The starting design was a 66-residue minibinder against a GNAT family N-acetyltransferase from Vibrionales. All structures and binding outcomes here come from computation, not experiment.

Target sequence: MEIIRFQSQHLEASARLYLESRVATFTFMDTDEYCLTDFVKDTDGEEIWVAVEQGAVIGFISIWKPENFIHHLFVSPKSLKQGVGLKLLNHAKDLSNNLSLKCLVQNTNATQFYLSQGFKILETVGNGPENYHLMSFDVQT

Starting binder: MSEVEKIFERLLEENKDELSNGQQLNFYQLMILVLVAGMDPESAEREARDFIERVLKKGGSESYTF

Structure prediction before any mutation:
Amino acid sequence: MEIIRFQSQHLEASARLYLESRVATFTFMDTDEYCLTDFVKDTDGEEIWVAVEQGAVIGFISIWKPENFIHHLFVSPKSLKQGVGLKLLNHAKDLSNNLSLKCLVQNTNATQFYLSQGFKILETVGNGPENYHLMSFDVQT
Amino acid sequence: MSEVEKIFERLLEENKDELSNGQQLNFYQLMILVLVAGMDPESAEREARDFIERVLKKGGSESYTF
């Protein structure tokens, strides 16, 4: 498995991964309007790294660099528990001394993952299906 | 050339002087995904116009979507 900078040949695979992973993960939300084109719109201007294994995109991380904000971290459901998310997150940690993200409260597996990786919950926002934890990681604190 | 491709080509030509090279690449990537998704021309035009509006209205500033 290699972590490489997103390139044009990764476009369709990453877009399908983004669509399919959100539909599979966010079962507590209405996902009927999610579409393939969301990938380009939701990552515009962001730094994207892909995890590739045997020619297949099996995960990606998208970072809004001005705030060191992890906007997206998605792993193929077929590759869960293979350490793909950890390798992507460690790559982001190698690029910056601080990181932040928003993690949906109902996505409890993701919350436990980030907590295990040294993130802290700063606050919890909202009260509907899109309520989220604001989480941060800082090597110097 | 398909109707979707004609729509994207027209909108790019109308706006390219205001789009960076990177934004033009992203607009092209958007067209590819619209074609792969099989969107009808009306939905495709809405996607293309929404992308352009978001990019130009921000004036180089970005806001996050969750």

The binder's second helix lay across the target's Leu11, Ala15, Leu36, Thr37 and Val40, with binder Asn26 hydrogen-bonded to target Asp44. Its third helix faced target Lys41, and its tail reached target Lys102. Each trial below made swaps in the binder and was compared with the incumbent, the best design up to that point.

## Trial 1

Leu30→Ile/Leu33→Phe/Arg54→Gln altered both contacting helices. Leu30 had rested on target Thr37 and Val40, Leu33 among target Leu11, Ala15, Leu36, Thr37 and Val40, and Arg54 against the like-charged target Lys41.

Following these swaps, the complex showed greatly impaired predicted binding. No reliable pose emerged. Phenylalanine may have been too bulky for such an enclosed spot, though any of the swaps could have contributed.

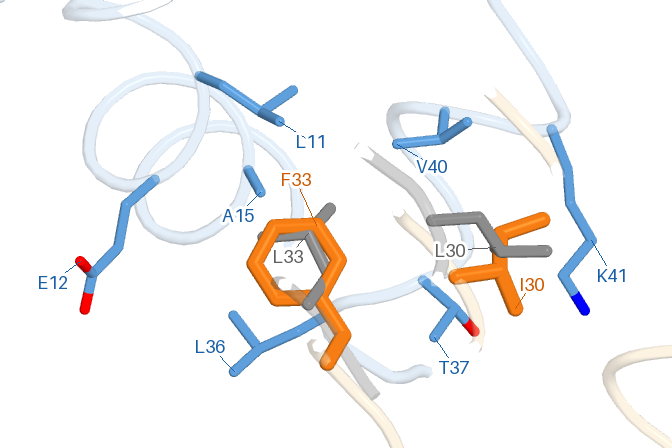
Leu33→Phe and Leu30→Ile near target Leu11, Leu36, Thr37 and Val40, with old side chains gray, new ones orange and target residues blue. In every panel, a dashed line is a polar contact in that particular model; a bond that most other predictions lack is treated as absent in the text.

## Trial 2

Val34→Glu/Phe66→Met replaced a helix residue touching target Thr37 and a tail residue touching target Lys102.

The predicted effect was an impairment, and the binder's placement became uncertain. A charge beside the hydrophobic face may have been costly, but the tail swap could not be ruled out.

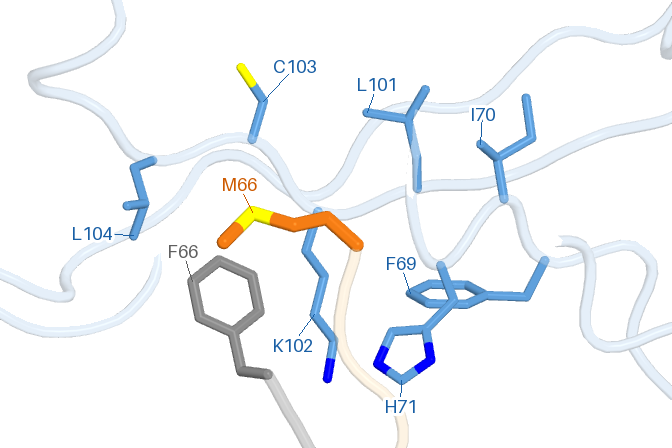
Phe66→Met, overlaid on the earlier pose, near target Ile70, His71 and Lys102.

## Trial 3

Leu30→Val/Thr65→Asn shortened the side chain on target Thr37 and Val40 and changed a tail residue with no consistent partner.

What followed was enhanced predicted binding, and this became the incumbent. Val30 kept leucine's contacts, while Asn65 brushed target His71 and His72. Binder Asn26 now touched target Val40, which Leu33 had left, and binder Asp50 formed a salt bridge with target Lys41. The smaller valine perhaps let the helices settle differently, although neither swap was tested alone.

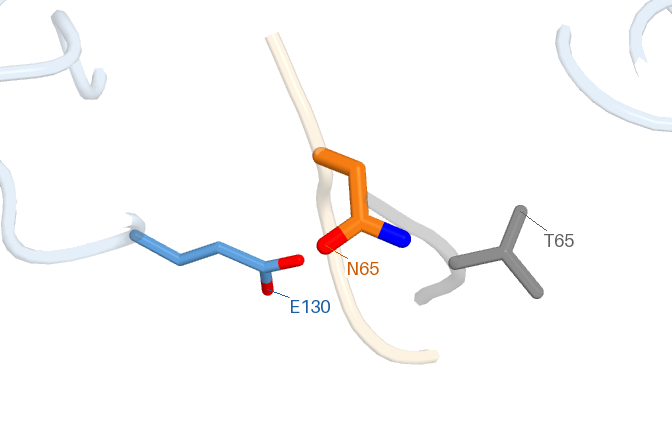
Thr65→Asn near target Glu130, with the old binder overlaid on the new pose.

## Trial 4

Leu33→Lys/Glu47→Gln put a charge at the position facing target Leu11, Ala15, Leu36 and Thr37. It also neutralized Glu47, which had hydrogen-bonded to target Thr37 and formed a salt bridge with target Lys41.

Against the incumbent, the computed outcome was a large loss, with no dependable pose. Burying a charge and breaking an ion pair were both plausible costs.

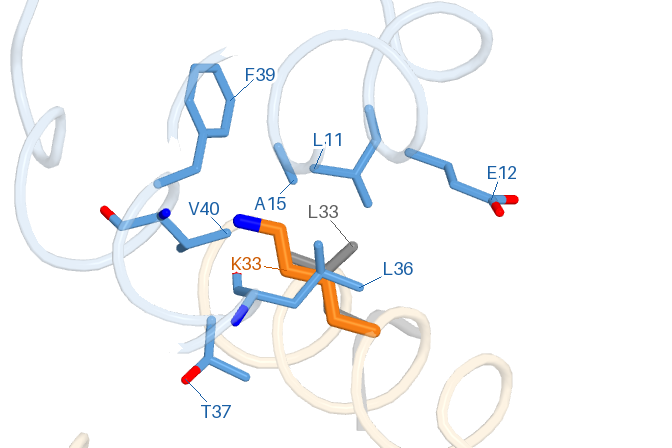
Leu33→Lys, overlaid on the earlier pose, near target Leu11, Ala15 and Leu36.

## Trial 5

Glu47→Asp shortened the acid that engaged target Thr37 and Lys41.

The prediction flagged little change in affinity, so the incumbent stayed. Asp47 kept both the hydrogen bond and the salt bridge, and binder Phe51 came against Lys41. The carboxylate apparently mattered more than the length of its stalk.

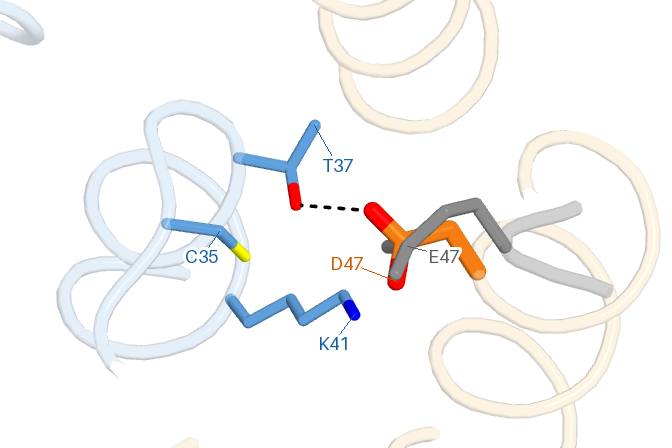
Glu47→Asp near target Cys35, Thr37 and Lys41.

## Trial 6

Gln29→Glu/Glu47→Leu/Arg54→Trp changed the glutamine lying on target Leu11 and Val40, the acid bound to target Thr37 and Lys41, and the arginine beside that lysine.

Modelled binding was severely impaired, and no trustworthy pose remained. Leucine could make neither of Glu47's polar bonds, while Glu29 would have brought charge to a nonpolar surface. Their shares of the loss were unknown.

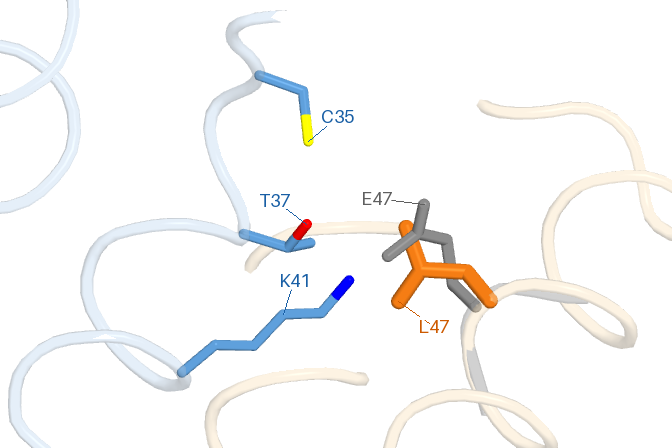
Glu47→Leu, overlaid on the earlier pose, near target Thr37 and Lys41.

## Trial 7

Leu33→Ala/Glu47→Gln/Asn65→Ala trimmed the leucine in the target's hydrophobic patch, neutralized target Lys41's partner and removed the amide grazing target His71 and His72.

A large impairment was predicted, leaving the binder without a clear position. Alanine would probably have left a gap where leucine sat, compounding the missing charge.

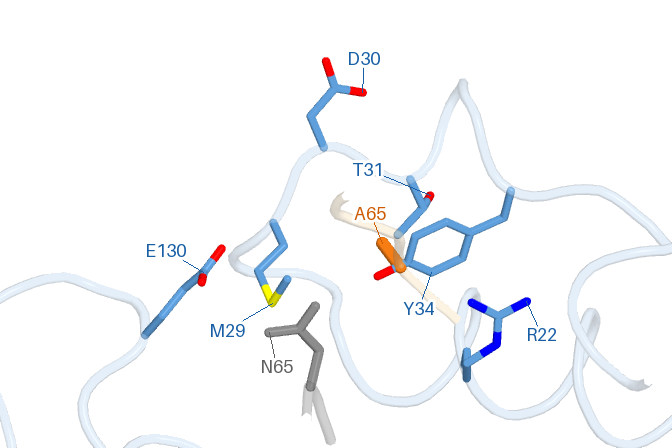
Asn65→Ala, overlaid on the earlier pose, near target Arg22, Tyr34 and Glu130.

## Trial 8

Gln29→Ile placed a hydrophobic side chain where glutamine had met target Leu11 and Val40.

Predicted binding fell sharply, and the model found no convincing pose. Nonpolar neighbors were evidently no guarantee that a nonpolar residue would fit. Isoleucine branches close to the backbone and lacks a polar tip, and either feature may have hurt.

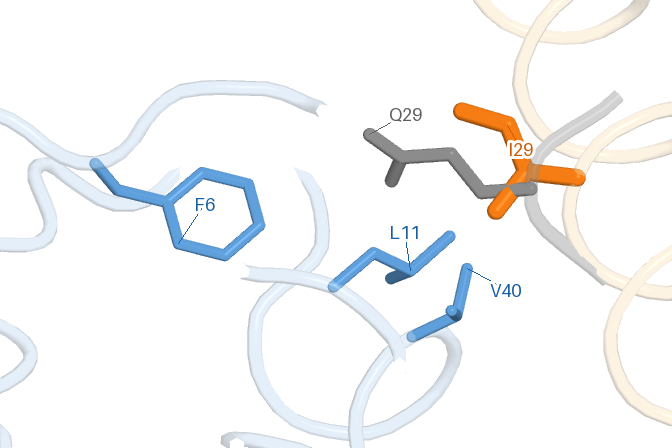
Gln29→Ile near target Phe6, Leu11 and Val40.

## Trial 9

Leu33→Phe/Glu47→Tyr brought aromatic rings to the site between target Leu11 and Leu36 and to the site bonded to target Thr37 and Lys41.

Relative to the incumbent, this was a heavy predicted loss, without a reliable pose. The rings may have crowded the interface, and tyrosine offered the lysine no countercharge.

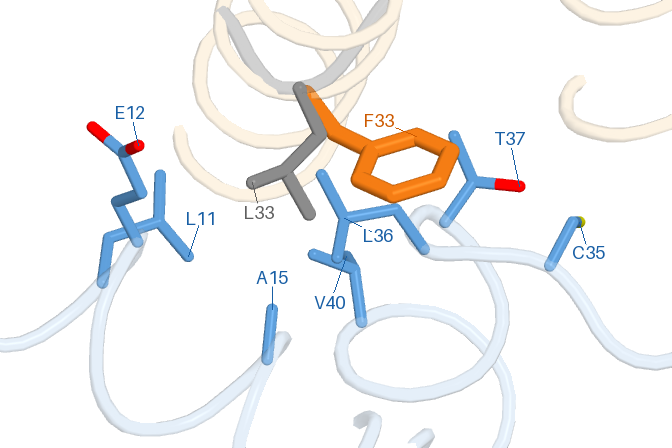
Leu33→Phe, overlaid on the earlier pose, near target Leu11, Ala15 and Leu36.

## Trial 10

Gln29→Met/Leu33→Tyr/Glu47→Asn changed two residues lying on target Leu11, along with the acid paired with target Lys41.

The computation flagged a large affinity loss and could not place the binder with confidence. Extra bulk at 33 and lost polarity or charge at 29 and 47 were all possible causes.

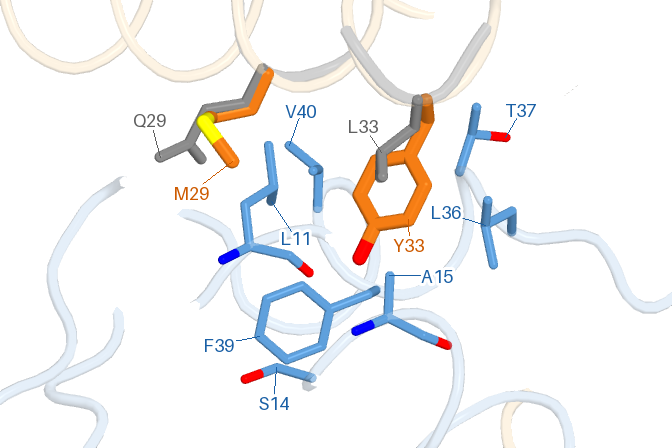
Leu33→Tyr and Gln29→Met, overlaid on the earlier pose, near target Leu11, Ala15 and Val40.

## Trial 11

Gln29→Asn shortened the side chain on target Leu11 and Val40 by one carbon, keeping its amide.

The complex showed greatly improved predicted binding and became the incumbent. Asn29 touched the same residues, but the pose shifted and binder Phe51 came to rest on target Asp44. The contacts hardly explained so large a gain; the binder may simply have seated better.

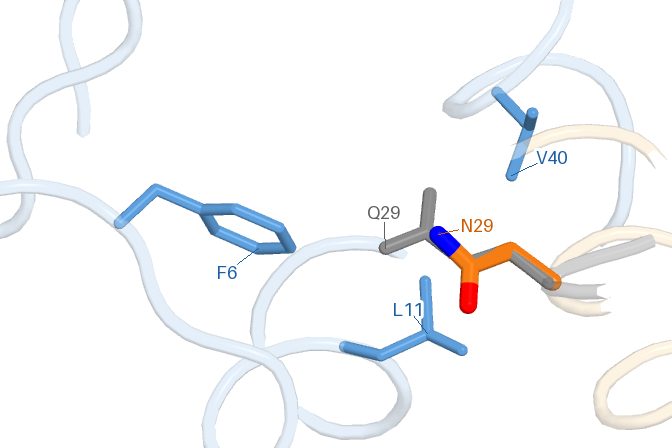
Gln29→Asn near target Phe6, Leu11 and Val40.

## Trial 12

Asn29→Arg/Ser43→Glu/Glu62→Asp lengthened the residue on target Leu11 and Val40 and changed two that had no regular target contact.

The prediction was an improvement, making this the incumbent. The pose moved again. Arg29 kept its neighbors, reached target Phe6 and hydrogen-bonded to target Ser8. Glu43 stayed clear, and Asp62 grazed target Lys102. In the binder's tail, Asn65 bonded to the backbone of target Ile70 and leaned on His71, while Phe66 met target Phe26.

Arginine can lay its stalk over nonpolar surface while its tip finds a polar partner. That plausibly helped, though it was not tested alone.

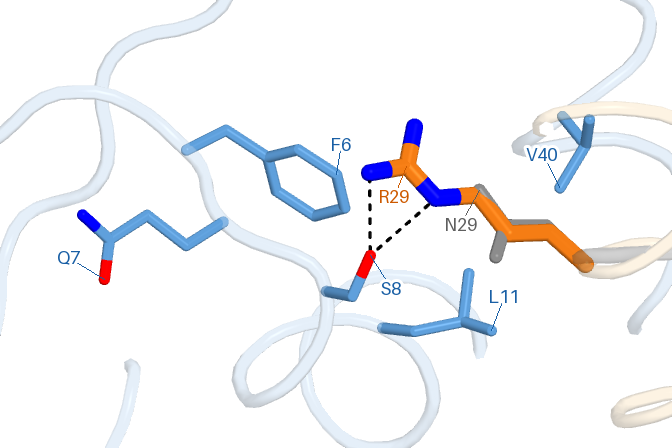
Asn29→Arg near target Phe6, Ser8, Leu11 and Val40.

## Trial 13

Ala37→Gly/Asp50→Ser/Phe66→Tyr changed a light contact with target Leu36, a salt bridge to target Lys41 and a ring lying on target Arg22 and Phe26.

There was no net effect on predicted binding, and the incumbent held. Gly37 and Ser50 only skimmed the same partners, and Tyr66 had no stable contact. Binder Asn65 left target His71, while binder Met39 gained target Cys35. Asp50's bridge seemed dispensable, perhaps because Glu47 remained.

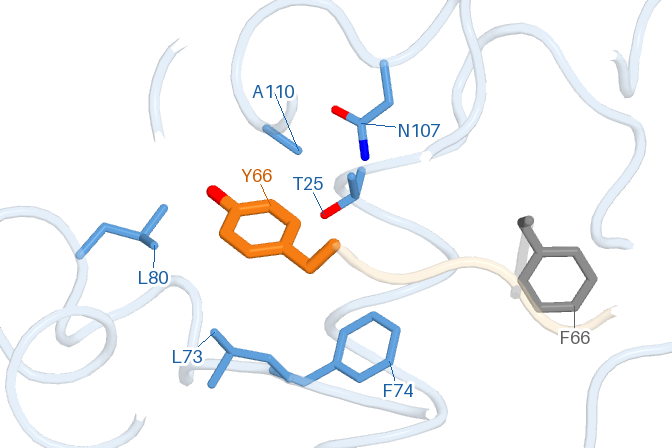
Phe66→Tyr near target Thr25, Leu73 and Phe74, with the old binder overlaid on the new pose.

## Trial 14

Arg54→Tyr/Asp62→Trp/Phe66→His replaced an arginine that now lay on target Lys41 and paired with target Asp42, an acid near target Lys102, and the ring on target Arg22 and Phe26.

The computed outcome was a wash, and the swaps were dropped. Tyr54 stayed on Lys41, Trp62 met target Trp64 and His71, and His66 bonded to His71's backbone and touched target His72. Binder Phe51 moved from target Asp44 to Lys41, and Glu47 lost its salt bridge. New contacts may have offset the lost ion pairs.

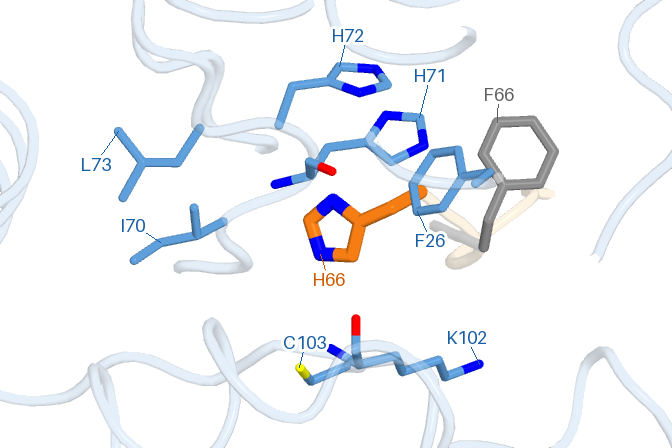
Phe66→His near target Phe26, His71 and His72.

## Trial 15

Asn21→Asp added a charge at a second-helix position with no lasting target contact.

Predicted affinity was essentially unchanged, so the incumbent stayed. Asp21 also found no partner. Binder Phe51 and Phe66 slipped off target Asp44 and Phe26 respectively, suggesting that those contacts counted for little.

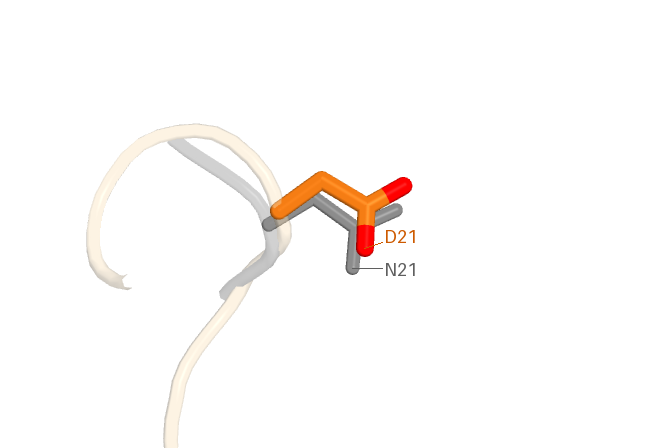
Asn21→Asp, with no target residue close enough to draw.

## Trial 16

Val36→Ala trimmed the side chain resting on target Glu12.

The complex showed impaired predicted binding. Ala36 only brushed target Glu12, Arg16 and Leu36, and binder Phe51 lost target Asp44. Valine's methyl groups probably filled space at the edge of the patch that alanine could not.

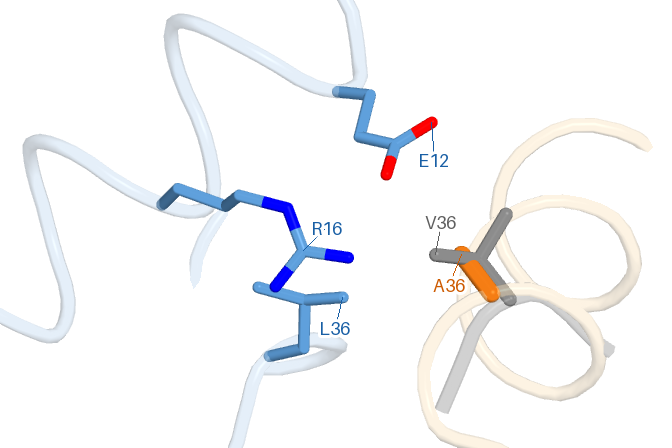
Val36→Ala near target Glu12, Arg16 and Leu36.

## Trial 17

Arg29→Val/Leu33→Lys/Glu47→His replaced the arginine reaching target Phe6 and Ser8, the leucine in the hydrophobic patch and the acid on target Thr37 and Lys41.

The expected effect was a severe impairment, with no credible pose. Branching at 29, buried charge at 33 and a missing acid at 47 all echoed earlier losses.

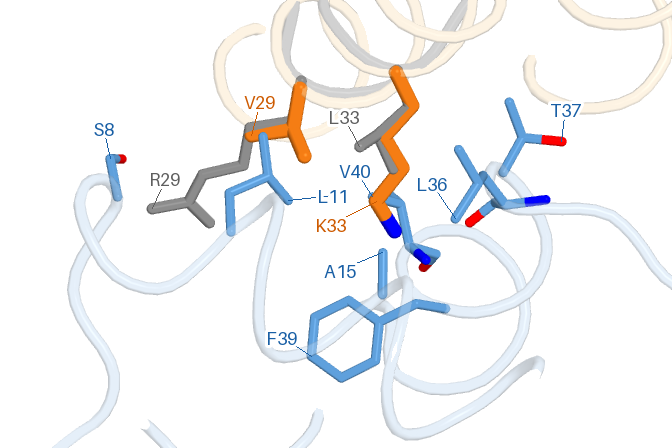
Leu33→Lys and Arg29→Val, overlaid on the earlier pose, near target Ser8, Leu11 and Leu36.

## Trial 18

Ser61→Lys changed a tail residue that had no steady partner on the target.

No net change in predicted binding followed, and the incumbent remained. Lys61 stayed unengaged. Binder Asn65 let go of target Ile70 and His71, and Phe66 of target Phe26, which suggested a loosely held tail.

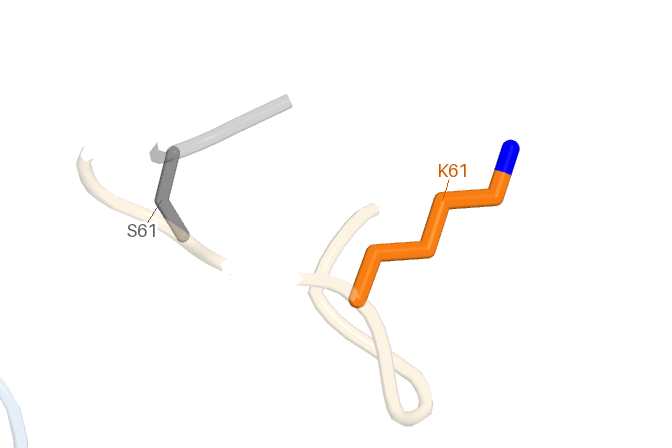
Ser61→Lys, with the old binder overlaid on the new pose and no target residue close enough to draw.

## Trial 19

Glu47→Asp/Asp50→His/Phe66→Leu changed both acids paired with target Lys41 and the ring on target Arg22 and Phe26.

The modelled result was a wash against the incumbent. Asp47 kept its bonds to target Thr37 and Lys41, His50 hydrogen-bonded to the lysine, and binder Phe51 moved there from target Asp44. Leu66 settled on target Leu73 and Phe74. One acid apparently sufficed for Lys41.

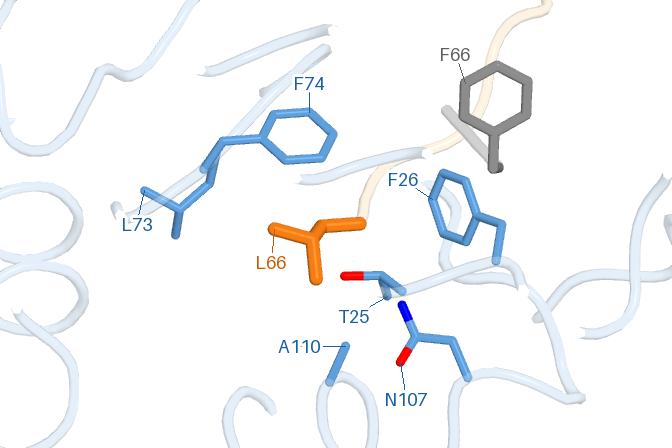
Phe66→Leu near target Phe26, Leu73 and Phe74, with the old binder overlaid on the new pose.

## The final design

The overall best came from trial 12 and carried Gln29→Arg/Leu30→Val/Ser43→Glu/Glu62→Asp/Thr65→Asn. It was predicted to bind far better than the start, with a confidently modelled interface.

Final binder: MSEVEKIFERLLEENKDELSNGQQLNFYRVMILVLVAGMDPEEAEREARDFIERVLKKGGSDSYNF

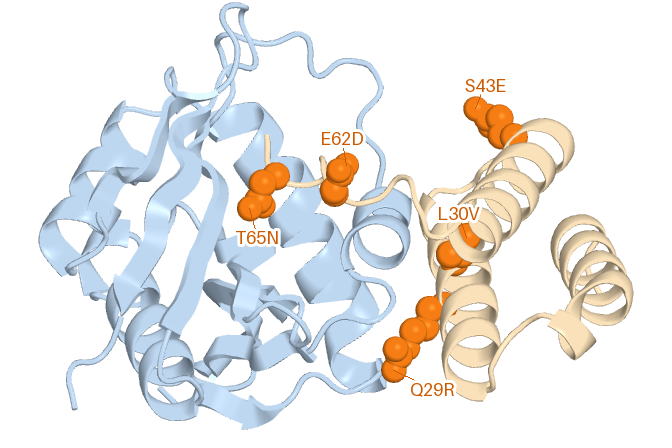
The final complex, with the target pale blue, the binder pale orange and side chains that differ from the start as orange spheres.

## What the target wants

The predictions favored compact aliphatic side chains on the target's helical patch: binder Leu33 among Leu11, Ala15, Leu36 and Thr37, supported by binder Val30, Ile32 and Val36. Every design with an aromatic, lysine or alanine at 33 lost heavily, though always alongside other swaps. Shrinking Val36 hurt on its own.

Binder position 29 did best with a polar tip, as in asparagine or arginine, and isoleucine was one to avoid. Position 47 favored an acid of either length facing target Thr37 and Lys41. Designs without one fared far worse, although each carried other changes too.

Binder Asn26 held target Asp44 in both the starting and final models, but was never varied. Positions 50 and 54 and the tail looked more forgiving, often trading contacts with little predicted effect. The predictions favored preserving the hydrophobic face and the acid at 47, with position 29 the clearest place to gain.